# Editing a nanobody against a bacteriocin immunity protein

Target, a bacteriocin immunity protein from Eubacteriales: MNNSTWKSDPRLHAMDASKIALLASFADELASTPENERMRAFLNLNQKLQKESISFSADEKELLFDVLCESLSPPERQKAEMIRRLAGRLR

Starting nanobody, numbered sequentially along its chain: QVQLQESGGGLVQAGGSLRLSCAASGSISGFYLLGWYRQAPGKQRELVAVILRGSIIYADSVKGRFTISRDNAKNTVYLQMDSLRPEDTAVYYCNAVSVERGYKSYWGQGTQVTVSS

Predicted structure:
Amino acid sequence: MNNSTWKSDPRLHAMDASKIALLASFADELASTPENERMRAFLNLNQKLQKESISFSADEKELLFDVLCESLSPPERQKAEMIRRLAGRLR
Amino acid sequence: QVQLQESGGGLVQAGGSLRLSCAASGSISGFYLLGWYRQAPGKQRELVAVILRGSIIYADSVKGRFTISRDNAKNTVYLQMDSLRPEDTAVYYCNAVSVERGYKSYWGQGTQVTVSS
Repeated sequence: MNNSTWKSDPRLHAMDASKIALLASFADELASTPENERMRAFLNLNQKLQKESISFSADEKELLFDVLCESLSPPERQKAEMIRRLAGRLR
Repeated sequence: QVQLQESGGGLVQAGGSLRLSCAASGSISGFYLLGWYRQAPGKQRELVAVILRGSIIYADSVKGRFTISRDNAKNTVYLQMDSLRPEDTAVYYCNAVSVERGYKSYWGQGTQVTVSS
């Protein structure tokens, strides 16, 4: 609801409106997903980002990752961080 | 294709108020993001206020002074600007984003707001 430190993040204010809408729609999707399915949903959204034609800067990718992880449990956040580091090494 | 047209800009003294309107040529109820950006000379365009589907985001510099609202029946988005400062001087742009159309962004032509000291 009034649910987000990310909506107050100063990095957001420099983002293009399409990127803000994408970020918010992904966050909404995760928040509306049952807890036991959120990690799978997170991984699917991450794949969608890699296929999107919208180009995100490194700072924007960091914010996006932080926001999407807000819906994950601490063990899930650790797993998501590991996957992100492995993807960065392979890319 | 949706067209957006801003109105309500003008010259105002510091401490004054203006209300911007953004009329859409079609329904705004389907847009995920509706809002206002502004661009001062020599600066990058910046977020002022946006309505997301369940929340509103304001830039820190305008919180408590500006209020965004919408009227779906009139297909119009508003920006009430109170306690205006010279640093609010900019061209203000209305914006809408459709998630269903691949995050396509629609922009108005802009309306000038000038705040004199």

All structures and binding changes here are computed predictions, unconfirmed by measurement.

## Mutant 1

The starting nanobody is the first template, and its edits are tyrosine 32 to arginine (CDR1) and leucine 52 to isoleucine (CDR2). Tyr32 lies against target Ala21, Ala24 and Ser25, hydrogen bonding to Asp28 and nearby backbone; Leu52 meets target Ala24.

Predicted binding is reduced. Arg32 loses target Ala24 and Asp28, although binder Arg53 pairs with Asp28 and Ile52 adds target Ile20. Arginine may cover this alanine-rich helix less well than a ring.

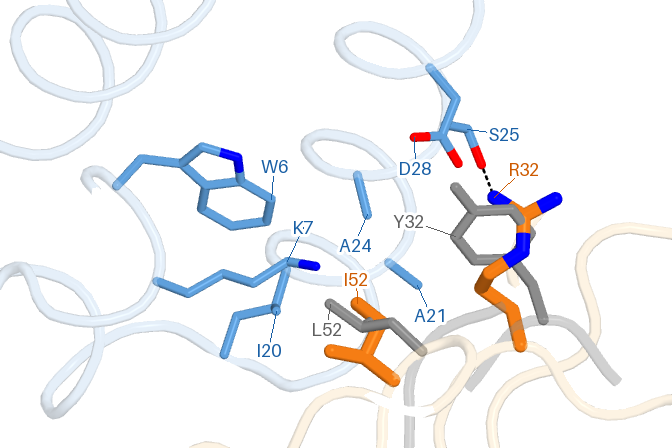
Tyrosine 32 to arginine and leucine 52 to isoleucine near target Ile20, Ala24 and Asp28, with old side chains gray, new ones orange and target residues blue. Dashes in these pictures mark polar contacts in a single prediction; some don't hold up in repeat predictions, and the text doesn't count them.

## Mutant 2

In CDR3, asparagine 95 goes to glycine and serine 105 to alanine. Both original residues graze target Ala17, and Ser105 also brushes Ser18.

Predicted binding is essentially unchanged, so the template stays. Gly95 makes no lasting contact, Ala105 skims target Ser18, and binder Trp107 settles against Ala17. Neither original side chain seems to contribute much.

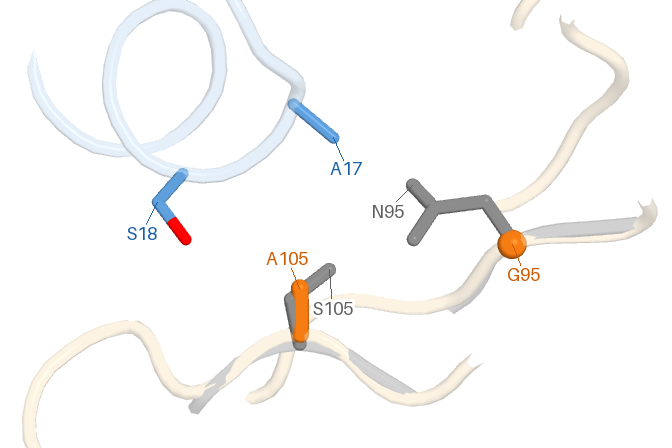
Asparagine 95 to glycine and serine 105 to alanine beside target Ala17 and Ser18.

## Mutant 3

Next come tyrosine 32 to valine and, in CDR3, tyrosine 103 to proline. Tyr32 spans the target helix from Ala21 to Asp28. Tyr103 contacts target Ala21, Leu22 and Ile54 and hydrogen bonds to Ser18 and Ser25.

The pair leaves predicted binding about unchanged and is not kept. Val32 retains only target Ala21, Pro103 only Ile54, and binder Tyr37 loses its hydrogen bonds. Binder Arg53 gains a salt bridge to Asp28 and Val99 meets Ala21, but the contacts don't fully explain the tolerance.

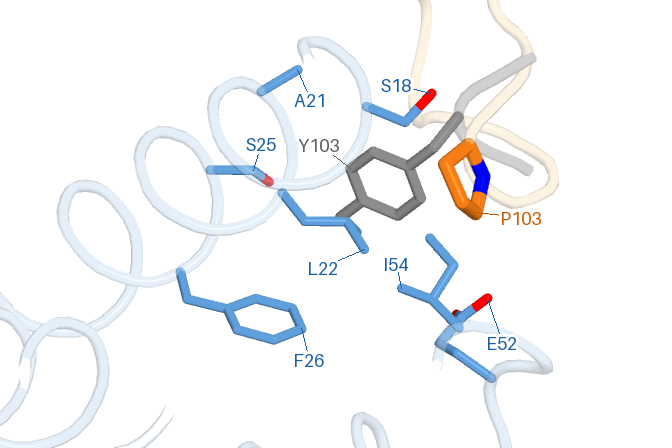
Tyrosine 103 to proline near target Ser18, Leu22, Ser25 and Ile54.

## Mutant 4

The edits are leucine 33 to lysine (CDR1) and tyrosine 58 to phenylalanine (CDR2). Leu33 nestles among target Ala17, Ile20 and Ala21, while Tyr58 just reaches target His13.

Predicted binding is greatly reduced, and no reliable complex emerges. Burying a charge in that hydrophobic patch is the likelier problem, though neither edit is tested alone.

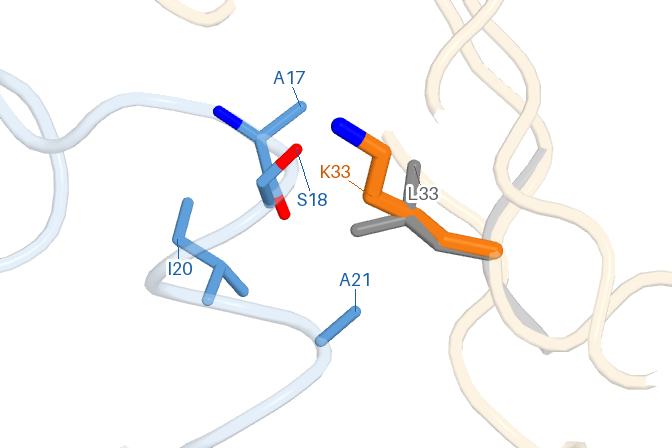
Leucine 33 to lysine, overlaid on the template's pose, by target Ala17, Ile20 and Ala21.

## Mutant 5

This pairs tyrosine 32 to serine with isoleucine 57 to tryptophan (CDR2). Tyr32 covers target Ala21, Ala24 and Ser25, and Ile57 rests against target Lys7 and Leu12.

Predicted binding is sharply reduced, with no trustworthy pose. Since a small valine at 32 is tolerated in mutant 3, serine's polarity or tryptophan's bulk may matter more than the missing ring.

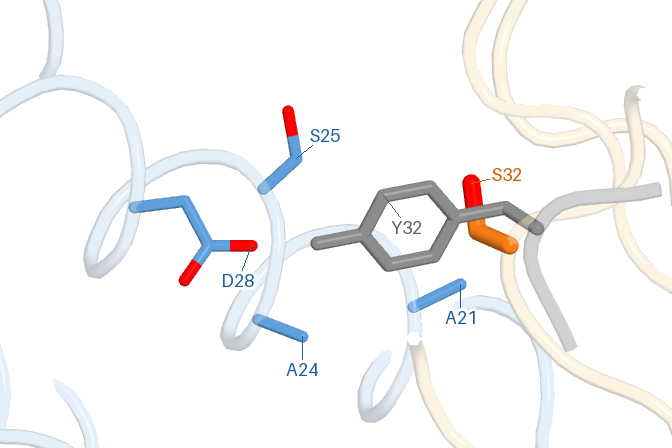
Tyrosine 32 to serine opposite target Ala21, Ala24, Ser25 and Asp28.

## Mutant 6

Here isoleucine 57 goes to tyrosine and tyrosine 103 to glutamate. Ile57 touches target Lys7 and Leu12; Tyr103 reaches target Ala21, Leu22 and Ile54.

The result is strongly reduced predicted binding and an uncertain placement. Tyr57 could crowd its site, and Glu103 would bring charge to a largely nonpolar surface.

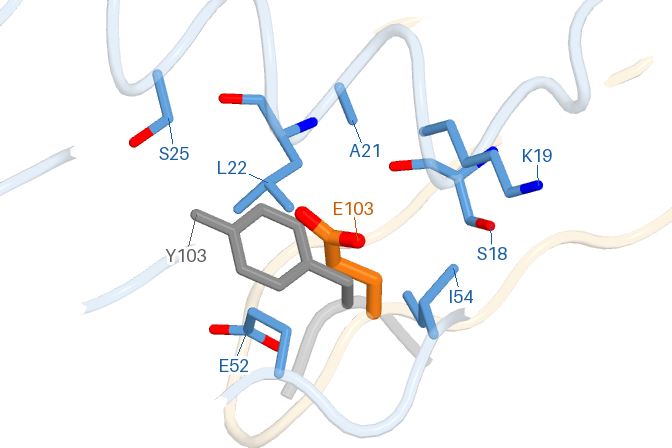
Tyrosine 103 to glutamate near target Ala21, Leu22, Ser25 and Ile54.

## Mutant 7

Tyrosine 32 to leucine comes with serine 55 to tryptophan (CDR2). Tyr32 lies along the target helix around Ala24, and Ser55 hydrogen bonds to target Lys7.

Predicted binding is reduced, and the modelled pose is too doubtful to read contacts from. Tryptophan may be too large beside Lys7, though Leu32 could share the blame.

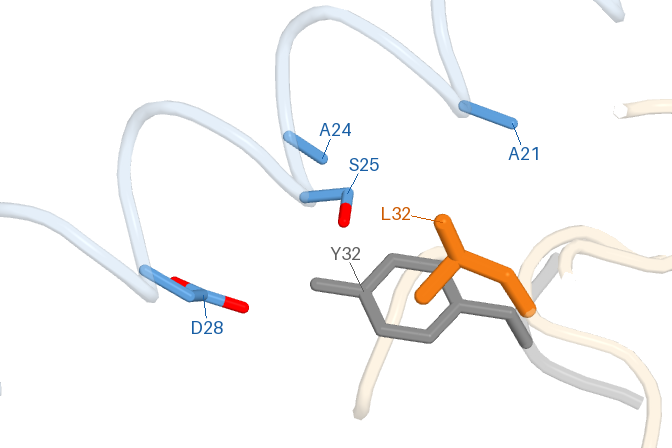
Tyrosine 32 to leucine facing target Ala21, Ala24, Ser25 and Asp28.

## Mutant 8

Both edits are in CDR2: glycine 54 to arginine and alanine 59 to histidine. Gly54 has no consistent contact, and Ala59 only grazes target His13.

Predicted binding is improved, making this the new template. His59 sits against target His13, Arg54 brushes Asp28, and binder Arg53 forms a salt bridge with Asp28. Fuller packing and positive charge near the acid could both help.

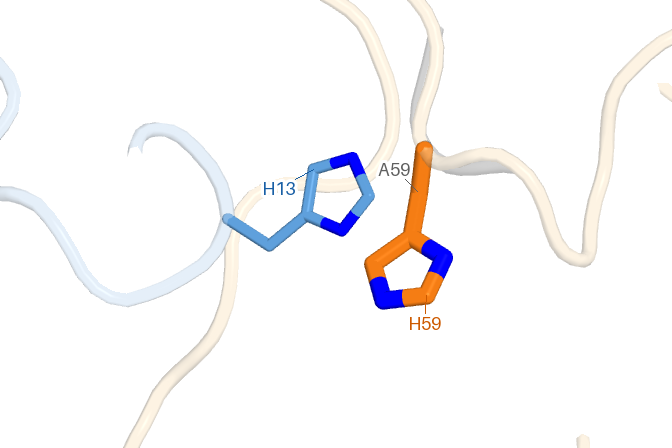
Alanine 59 to histidine beside target His13.

## Mutant 9

The edits are tyrosine 103 to leucine and serine 105 to glycine. Tyr103 contacts target Ala21 and Leu22 and hydrogen bonds to Ser18 and Ser25; Ser105 skims Ser18.

Predicted binding is reduced. Leu103 meets target Leu22 and Ile54 without either hydrogen bond, Gly105 loses contact, and binder Arg53's salt bridge disappears. These losses may add up, although proline lacks the same hydrogen bonds in mutant 3 without a net cost.

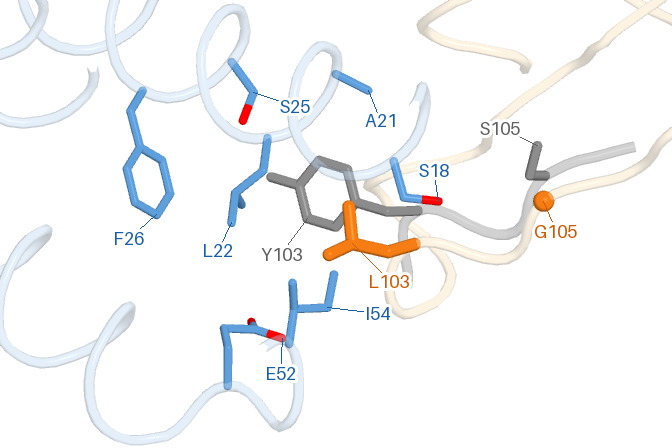
Tyrosine 103 to leucine and serine 105 to glycine near target Ser18, Leu22, Ser25 and Ile54.

## Mutant 10

Isoleucine 57 goes to arginine, and histidine 59 back to alanine. Ile57 leans on target Lys7 and Leu12, and His59 on His13.

Predicted binding is heavily reduced, leaving no dependable pose. Arginine would put like charge beside target Lys7, while alanine probably gives up packing against His13.

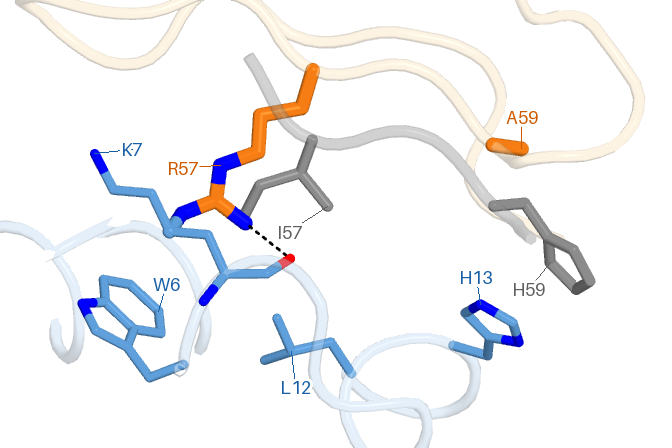
Isoleucine 57 to arginine and histidine 59 to alanine near target Lys7, Leu12 and His13.

## Mutant 11

This combines serine 55 to aspartate with isoleucine 57 to tyrosine. Both original residues touch target Lys7, and Ile57 also reaches Leu12.

Predicted binding is greatly reduced. Asp55 makes a salt bridge to target Lys7 and binder Leu52 gains Ile20, but Tyr57 misses Leu12 and binder Asp60 leaves His13. Every replacement of Ile57 so far accompanies a large drop, suggesting that a compact hydrophobic residue fits best.

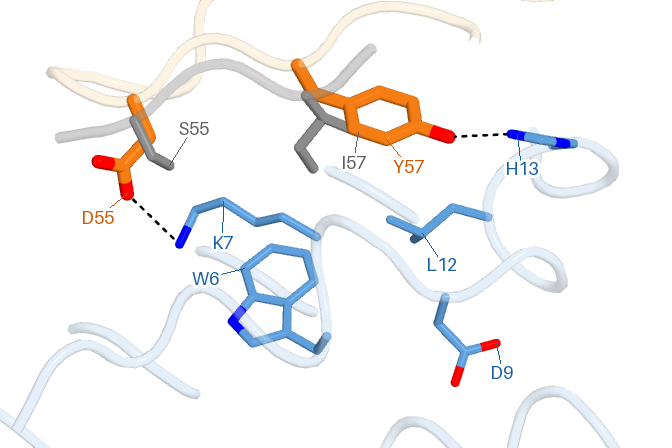
Serine 55 to aspartate and isoleucine 57 to tyrosine around target Lys7, Leu12 and His13.

## Mutant 12

Arginine 53 to phenylalanine (CDR2) joins asparagine 95 to phenylalanine. Arg53 pairs with target Asp28, and Asn95 lightly contacts Ala17.

Predicted binding is much reduced. Phe53 has no stable partner, while Phe95 presses against target Ala17. The lost salt bridge or crowding at 95 could be responsible.

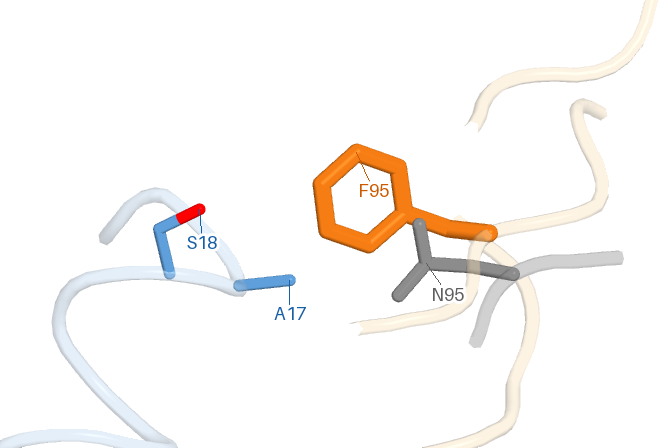
Asparagine 95 to phenylalanine beside target Ala17 and Ser18.

## Mutant 13

Asparagine 95 to phenylalanine now comes with serine 105 to asparagine. The original residues graze target Ala17 and Ser18, respectively.

Again predicted binding is sharply reduced. Phe95 meets target Ala17, Asn105 skims Asp16 through Ser18, and binder Tyr103 loses its backbone hydrogen bond to Ser18. With glycine tolerated at 95 and phenylalanine present in two large drops, space there is probably tight.

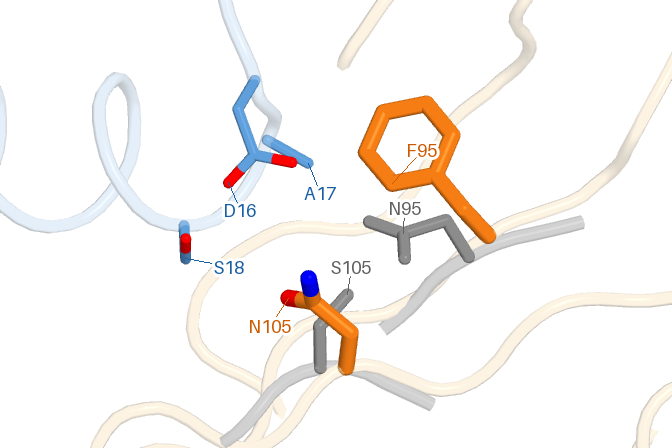
Asparagine 95 to phenylalanine and serine 105 to asparagine by target Asp16, Ala17 and Ser18.

## Mutant 14

The edits are tyrosine 32 to phenylalanine and serine 55 to glycine. Tyr32 covers target Ala21, Ala24 and Ser25 and hydrogen bonds to Asp28 and the helix backbone; Ser55 bonds to target Lys7.

Predicted binding is improved, and this becomes the template. Phe32 keeps the packing without the hydrogen bonds. Gly55 makes no steady contact, but binder Leu52 now meets target Lys7, and Arg54 bonds to Lys7 through its backbone while lying against Asp28. Glycine may let CDR2 settle closer, though the edits' shares cannot be separated.

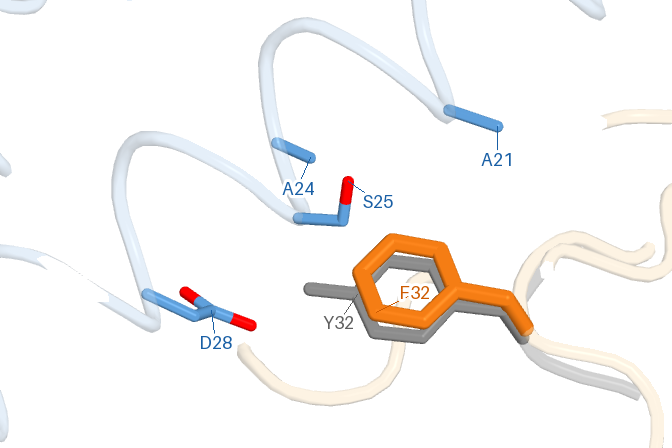
Tyrosine 32 to phenylalanine against target Ala21, Ala24, Ser25 and Asp28.

## Mutant 15

Arginine 54 goes back to glycine, and tyrosine 103 to phenylalanine. Arg54 links target Lys7 and Asp28; Tyr103 hydrogen bonds to target Ser18 and Ser25.

Predicted binding is reduced. Gly54 only brushes target Lys7, and binder Leu52 loses it. Phe103 keeps its packing and the backbone bond to Ser18, but cannot bond to Ser25. A looser CDR2 or the missing hydroxyl could explain the decline.

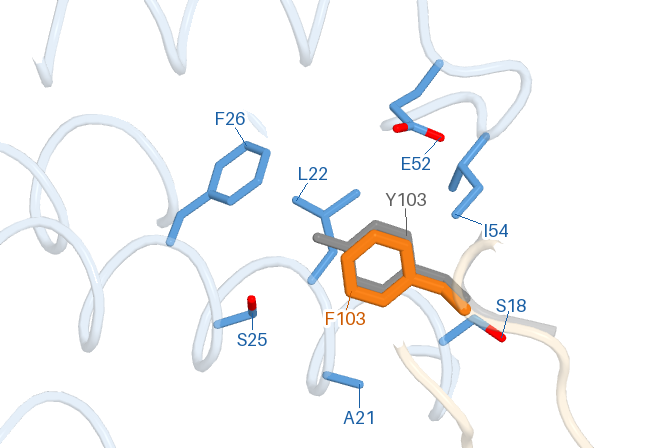
Tyrosine 103 to phenylalanine near target Ser18, Ala21, Leu22 and Ser25.

## Mutant 16

Leucine 52 to tyrosine is paired with serine 105 to asparagine. Leu52 sits between target Lys7 and Ala24, and Ser105 grazes Ala17 and Ser18.

The pair reduces predicted binding. Tyr52 adds a hydrogen bond to target Lys7, and Asn105 stays peripheral. Binder Leu47 and Tyr103 gain packing, but Leu33 loses target Ala17, hinting that extra bulk shifts the fit.

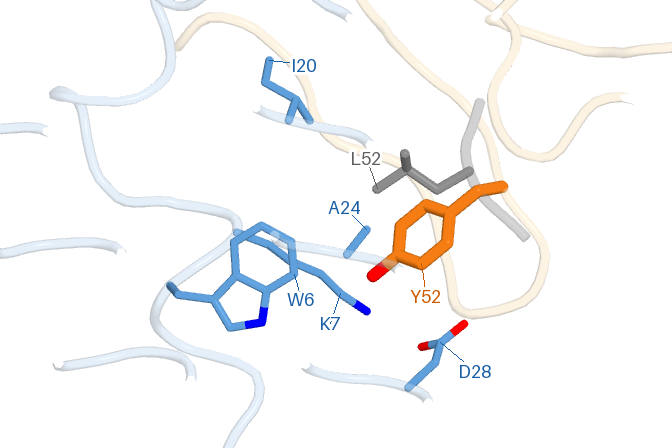
Leucine 52 to tyrosine near target Lys7, Ile20 and Ala24.

## What this target wants

The best design is mutant 14, carrying Phe32, Arg54, Gly55 and His59. Its predicted binding is greatly improved over the start, with moderate confidence in the modelled interface.

Final nanobody: QVQLQESGGGLVQAGGSLRLSCAASGSISGFFLLGWYRQAPGKQRELVAVILRRGIIYHDSVKGRFTISRDNAKNTVYLQMDSLRPEDTAVYYCNAVSVERGYKSYWGQGTQVTVSS

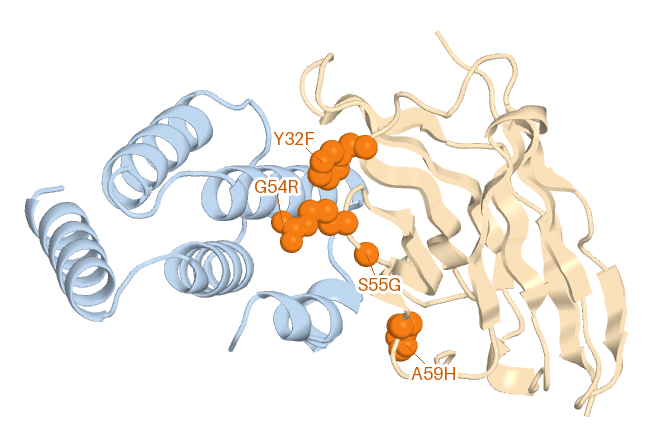
The final complex, with the target pale blue, the binder pale orange and side chains that differ from the start as orange spheres.

The predictions favor nonpolar cover for the target helix from Ala17 to Ser25, supplied by binder Phe32, Leu33, Leu52 and Val97. Binder Tyr103 adds packing and hydrogen bonds to Ser18 and Ser25. Framework Tyr37, never edited, bonds to the backbone of target Met15 and Ala17.

In CDR2, they favor compact Ile57 against target Trp6, Lys7 and Leu12, glycine at 55, and arginines at 53 and 54 near target Asp28. Binder His59 joins Leu47 and Asp60 around target His13.

They disfavor charge at binder positions 33, 57 and 103, and large rings at 52, 55, 57 and 95. Because every edit comes with a partner, these preferences are inferences. A new salt bridge or hydrogen bond does not guarantee better predicted binding, especially when nearby packing is lost.